The starting design is a 92-residue minibinder that lays its first two helices against a bacterial ArsR family transcriptional regulator.

Target: MGLDSQESSEHLRSIFKALGDPIRLRLFSLLTHEELCVCHLTESLKLPQSTVSRHLGVLRSAGLVSTRREGKWMHYRLAEDVPKQLIEMAGPLADRPADGERGECSSLA

Starting design: SLERLEEIIEERLKQFRRPARKFMREHGEEGGDEDEEEIEQQFTIALLGDIISNSPKNSPQRKVAARRLRKAAKSDKVSEETREAVEELLSQ

Computed backbone of the complex, before any changes:
């Protein structure tokens, strides 16, 4: 990541704004453990998919997550350049996804 | 016990603040102590809000988190927008 100090300061604010929300902090925490389909994230948070997708969009815009489409399913994972300090901060917040979440998205079969 | 639960929450807050400060030093401008305090309050609010949202209503951890969130929202470092969001969260 080749950010200079001015862009780094604006990027830093964007990251903290994105993570300064309880829903987005939990989404980010879940994704520190593994790549997850949007359906698993929706079930884990017990929120409408439109709400979860909107928050994931904010995380993606901040450069914290990336997407992978597999057929009709959208998968999310941490972006490659996420600093390890943020991963260490957020990882312990959420437990790893439950066993049921791994069996509900056909792309995980 | 409530005392132990408050200690656990405080430890988790410290765990969030240390990596955030390290990250800010490596990538941020020399924004001074005021930027760090604002960011720490933002993460404090996010963590406490997460505990509230993922704890059963009337659970001890939700009560402790709500009390601390109410206190955090009184800080001079909290914007009006954030204070309104906290009040909405606490009304759940």
């Amino acid at each position: 990541m080749g950010l200079d100090s001015q862009e780094s300061s604006e990027h830093l604010r964007s990251i903290f704004k994105a993570l300064g929300d309880p829903i987005r902090l939990r989404l980010f925490s879940l994704l520190t453990h593994e790549e997850l389909c949007v359906c698993h994230l929706t079930e884990s948070l017990k929120l409408p998919q439109s709400t979860v997708s909107r928050h994931l969009g904010v995380l993606r815009s901040a450069g914290l997550v990336s997407t992978r489409r597999e057929g009709k399913w959208m998968h999310y994972r941490l972006a490659e350049d996420v600093p390890k300090q943020l991963i260490e901060m957020a990882g312990p917040l959420a437990d790893r996804p439950a066993d049921g979440e791994r069996g509900e998205c056909s792309s995980l079969a | 016990s409530l005392e132990r639960l408050e200690e656990i929450i405080e430890e988790r807050l410290k765990q969030f603040r240390r990596p955030a400060r390290k990250f800010m030093r490596e990538h941020g401008e020399e924004g001074g102590d005021e930027d760090e305090e604002e960011i720490e309050q933002q993460f404090t609010i996010a963590l406490l809000g997460d505990i509230i949202s993922n704890s059963p209503k009337n659970s001890p951890q939700r009560k402790v988190a709500a009390r601390r969130l109410r206190k955090a929202a009184k800080s001079d470092k909290v914007s009006e927008e954030t204070r309104e969001a906290v009040e909405e969260l606490l009304s759940q």

Binder F23 and F43 rest on a largely hydrophobic surface around target F16 and M89. Nearby, binder D35 and D50 form salt bridges with target R13 and R26, respectively. All structures and binding effects here are computed, and none is measured.

Each round edits the parent, the best binder so far.

## Round 1

Problem: Binder P19, in helix 1, rests against target M89. Which way does P19H move predicted binding?

Solution: Upward, and the edit is kept. Histidine retains target M89 and adds E88, though binder F16 loses target L93. The longer reach probably helps, as may removing a proline from a helix.

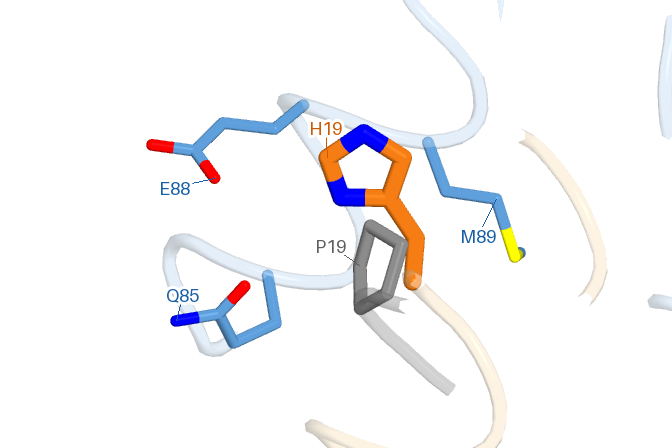
P19H beside target Q85, E88 and M89, with the old side chain gray, the new one orange and target residues blue. Only one of the repeated predictions is pictured each time, with dashes for its possible hydrogen bonds; a bond that most other predictions lack is treated as absent in the text.

## Round 2

Problem: Binder F23, in helix 1, nestles among target L12, F16, P83, Q85 and L86. Does F23R help, hurt or do neither?

Solution: It is predicted to hurt badly, and no reliable complex emerges. Burying a charge in this mostly greasy pocket is probably costly.

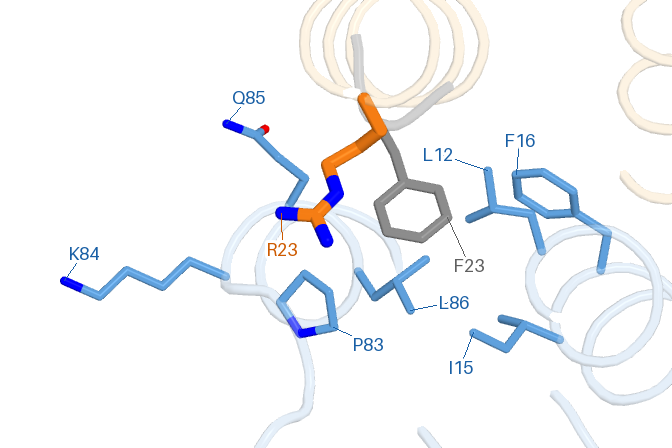
F23R, overlaid on the parent's pose, near target L12, F16 and L86.

## Round 3

Problem: Binder R12, in helix 1, grazes target L93, while binder F23 fills its pocket. How does R12K/F23Y compare with the parent?

Solution: Its predicted affinity falls far short, and its placement is uncertain. Tyrosine's hydroxyl may suit the pocket poorly, but either edit could be responsible.

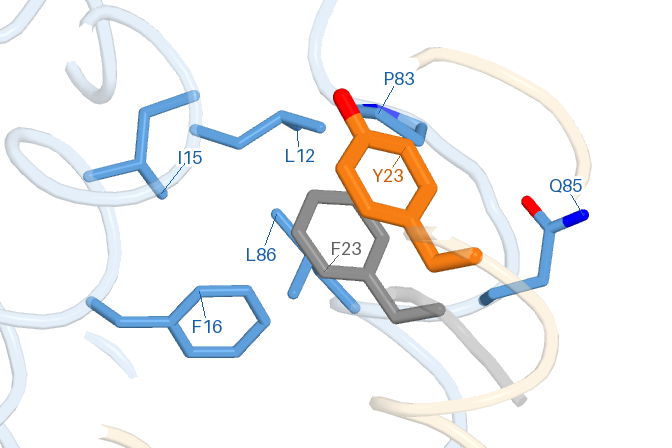
F23Y near target L12, F16 and L86.

## Round 4

Problem: Binder F16, in helix 1, touches target L25 and M89, and binder F23 occupies the pocket. Where does F16R/F23A take binding?

Solution: Sharply downward in the prediction, with no dependable pose. Arginine brings charge to a nonpolar patch and alanine would leave a cavity, so both are plausible causes.

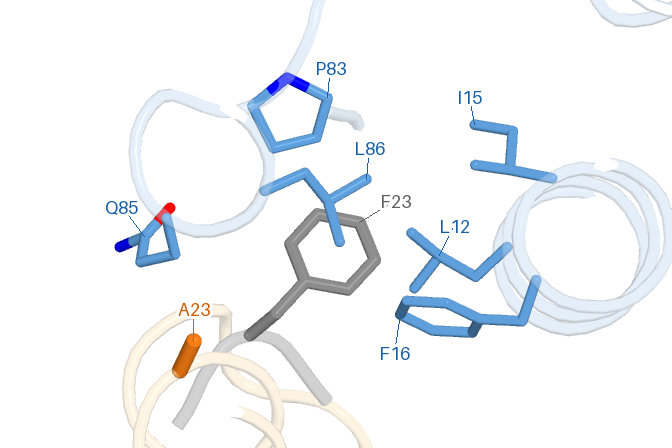
F23A near target L12, F16 and L86.

## Round 5

Problem: Binder N54, in helix 2, lies against target R26. How would you rate N54Q?

Solution: It helps predicted binding and joins the parent. Glutamine touches the same arginine, so the contacts offer no explanation. Its greater helix propensity may contribute.

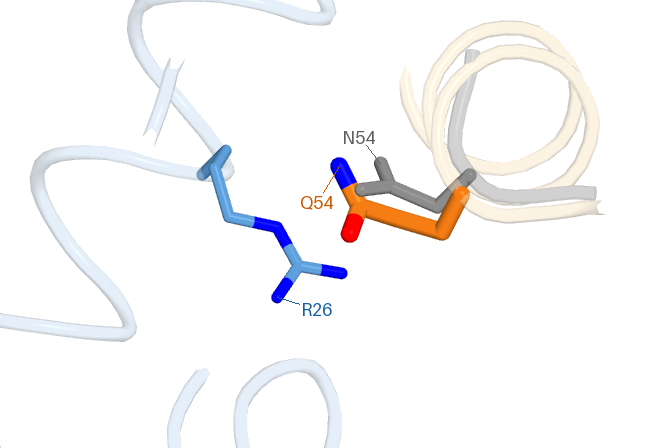
N54Q beside target R26.

## Round 6

Problem: Binder L47, in helix 2, only brushes target L25 and L93. How does L47S measure up?

Solution: It falls far below the parent in predicted affinity, without a trustworthy pose. Such light contacts hardly explain this. Leucine may shelter the interface or support the binder's own fold.

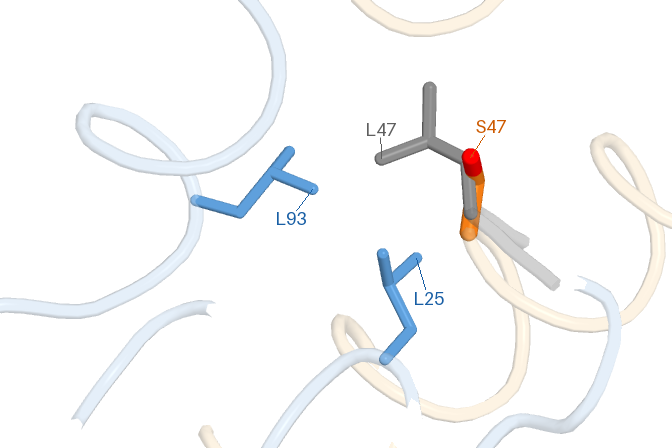
L47S near target L25 and L93.

## Round 7

Problem: Binder F23 sits in the pocket, and binder Q54 meets target R26. Which way does F23L/Q54K shift binding?

Solution: Predicted binding deteriorates steeply, leaving the pose unresolved. Lysine may repel target R26, and leucine changes the fit in the pocket. This pair cannot separate the two effects.

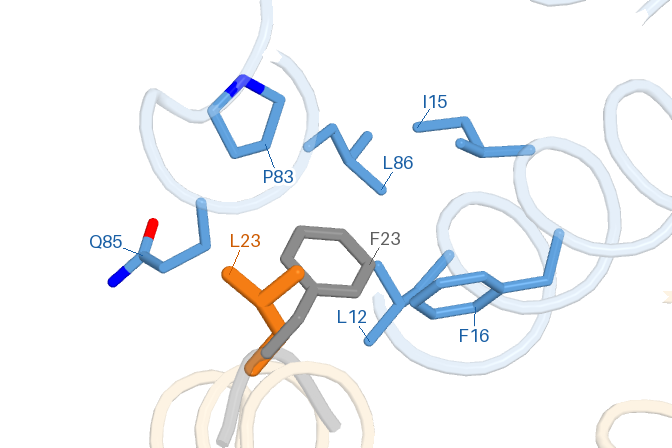
F23L near target L12, F16 and L86.

## Round 8

Problem: Binder Q54 still leans on target R26. Is Q54F helpful, harmful or neutral?

Solution: Harmful, by prediction. The ring keeps target R26 and reaches L45, but helix 1 trades contacts, with binder H19 losing target M89 and binder F23 losing target L86. The added bulk may shift the whole binder.

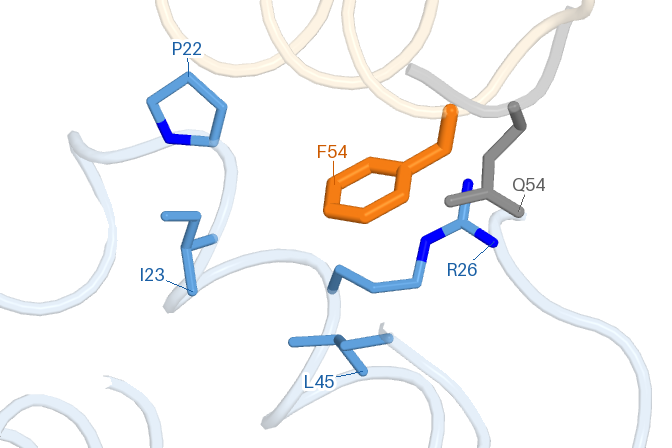
Q54F near target P22, I23, R26 and L45.

## Round 9

Problem: Binder Q42, in helix 2, lies against target G20 and hydrogen-bonds to its backbone. How does Q42Y stand against the parent?

Solution: Its predicted affinity is lower. Tyrosine only skims target G20, and the hydrogen bond disappears. A new salt bridge from binder E38 to target R13 apparently cannot compensate.

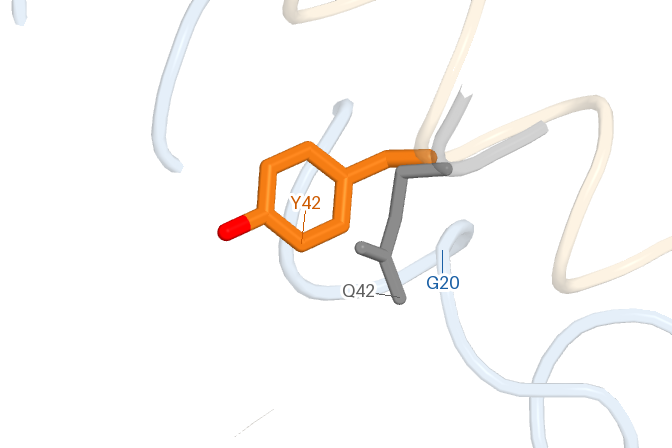
Q42Y beside target G20.

## Round 10

Problem: Binder F16 now contacts target L25, M89 and L93, and binder F23 holds the pocket. In which direction does F16M/F23L move binding?

Solution: Upward, in the prediction, and both edits carry forward. Methionine keeps only target M89, while leucine preserves the pocket contacts. Binder K22 gains target Q85, and binder Q42 loses its hydrogen bond, which therefore seems dispensable.

Leucine can evidently serve in the pocket. Round 7's loss may have come from Q54K, or leucine may need methionine alongside it.

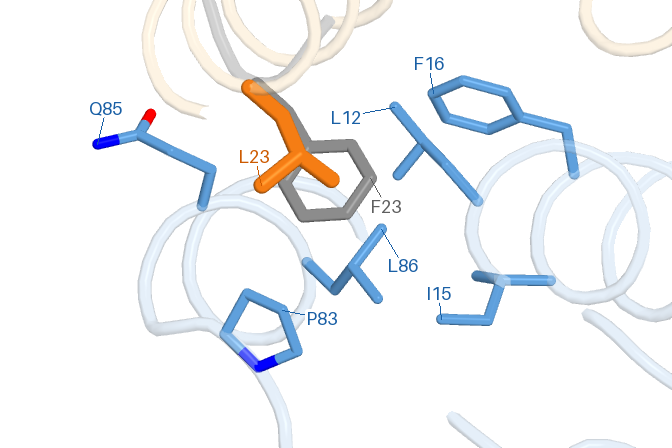
F23L among target L12, F16, P83 and L86.

## Round 11

Problem: In helix 1, binder M16 touches target M89, while binder K22 and, faintly, E26 touch target Q85. What is your verdict on M16P/K22T/E26D?

Solution: It hurts predicted binding. The replacements keep those partners, although packing shifts along helix 2. All three favor helices less than the residues they replace, which may explain the loss.

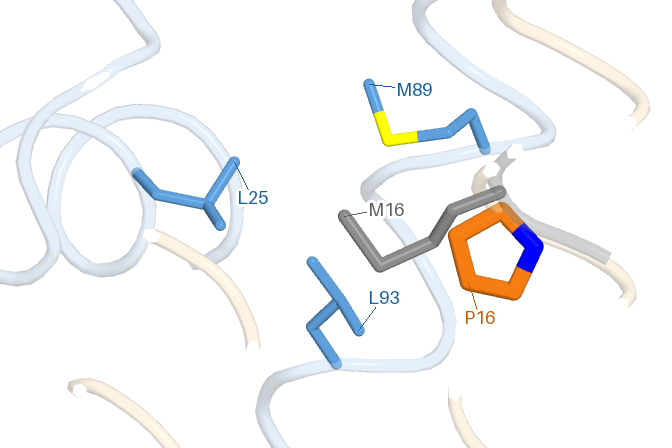
M16P near target L25, M89 and L93.

## Round 12

Problem: Binder H19 now hydrogen-bonds to target Q85 and lies against E88 and M89. How does H19Y compare?

Solution: It trails the parent by far in predicted affinity. Tyrosine touches target F16, Q85 and M89 but loses E88 and the hydrogen bond. Binder L23 also loses target P83. The larger ring probably cannot reproduce histidine's polar fit.

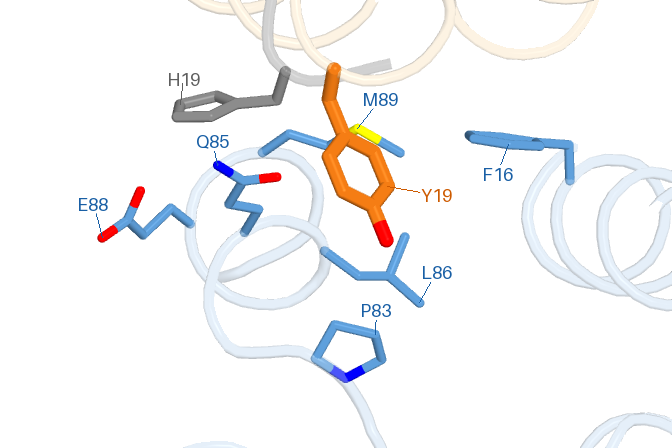
H19Y near target F16, Q85, E88 and M89.

## Round 13

Problem: Binder F43, in helix 2, presses on target F16, L19 and M89. Binder E30, in a loop, and A85, in helix 4, make no lasting target contact. Which way does E30D/F43L/A85I go?

Solution: Predicted binding improves, and all three stay. L43 keeps the same partners, while D30 and I85 still lack steady contacts. Binder L47 settles against target L93, and binder D50 against target R26. A smaller residue at 43 may allow closer seating, but no edit is tested alone.

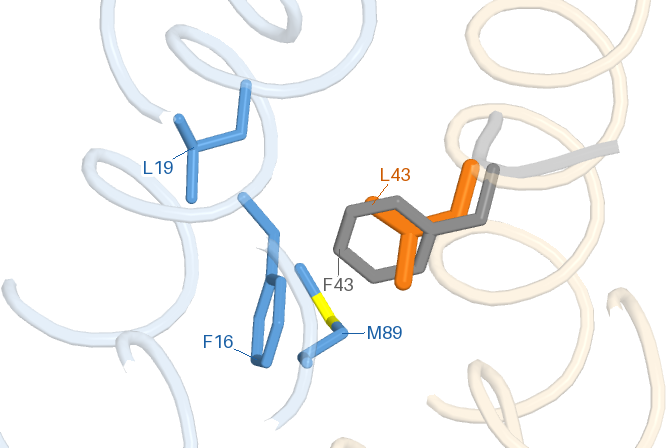
F43L beside target F16, L19 and M89.

## Round 14

Problem: Binder E29, in a loop, has no steady partner on the target. Does E29G help, hurt or do neither?

Solution: It is predicted to be about neutral, so the parent stands. Glycine makes no steady contact either, suggesting that this side chain contributes little.

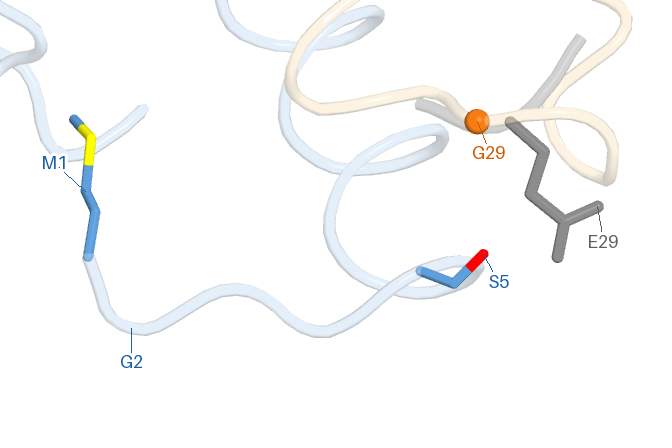
E29G with target M1, G2 and S5.

## Round 15

Problem: Binder H19 retains its hydrogen bond to target Q85 and its contacts with E88 and M89. How does H19F fare against the parent?

Solution: Far worse, by prediction. Phenylalanine keeps only target M89. Binder L43 loses that residue, although binder E29 gains a salt bridge to target R13. As with tyrosine, ring packing seems a poor substitute for histidine's hydrogen bond.

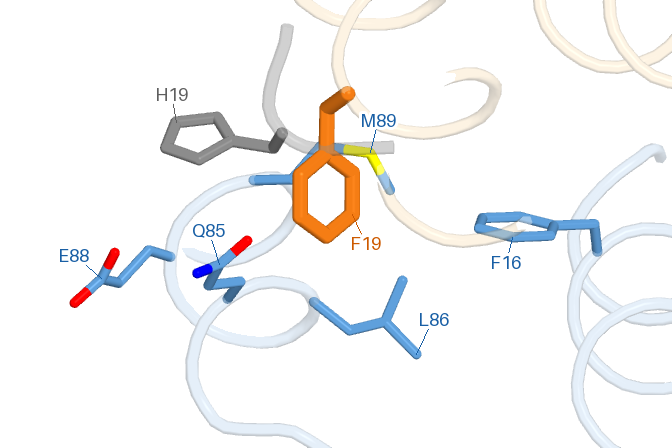
H19F near target Q85, E88 and M89.

## Round 16

Problem: Binder L23 fills the pocket, and binder Q54 meets target R26. Binder A46, in helix 2, lies against target G20, D21, P22 and L25. Where does L23R/A46V/Q54R send binding?

Solution: Far downward in the prediction, with no credible pose. Arginine at 23 is the leading suspect, given round 2. Valine may also crowd the target backbone, and R54 may repel target R26.

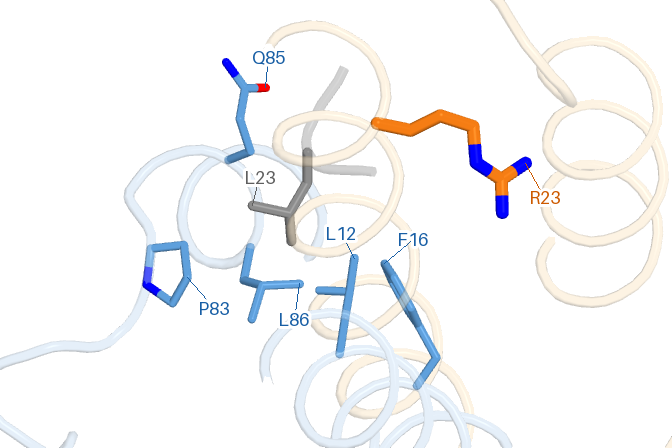
L23R, overlaid on the parent's pose, near target L12, F16 and L86.

## What the target wants

The best design comes from round 13 and carries F16M/P19H/F23L/E30D/F43L/N54Q/A85I. Its predicted binding is far better than the starting design's, and its interface is modelled with confidence.

Final design: SLERLEEIIEERLKQMRRHARKLMREHGEDGGDEDEEEIEQQLTIALLGDIISQSPKNSPQRKVAARRLRKAAKSDKVSEETREIVEELLSQ

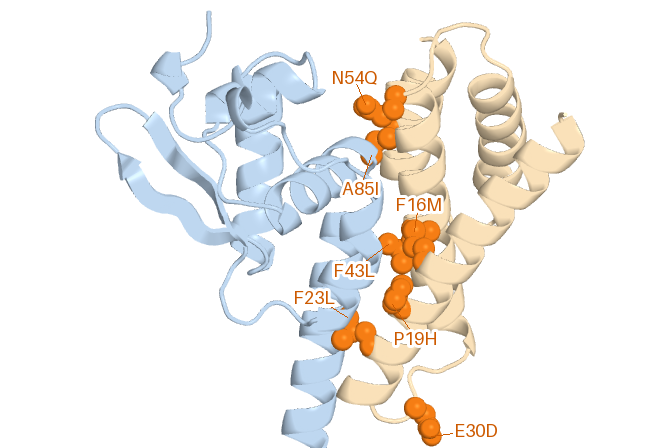
The final complex, with the target pale blue, the binder pale orange and side chains that differ from the start as orange spheres.

The predictions favor a hydrophobic center. Binder L23 fills the pocket around target L12, F16 and L86, binder M16 and L43 cover target M89, and binder L47 meets target L93. The smaller side chains at 16, 23 and 43 are supported only in combination with other edits.

Around that center, the predictions favor polar partners: binder H19 for target Q85, and neutral Q54 beside target R26. The salt bridges from binder D35 and D50 persist, though neither position is varied.

They argue against arginine at binder position 23, serine at 47, and phenylalanine or tyrosine at 19. Tyrosine at 42 and phenylalanine at 54 carry smaller predicted costs. Positive charge at 54 and proline at 16 are also suspect, though each appears only alongside other edits.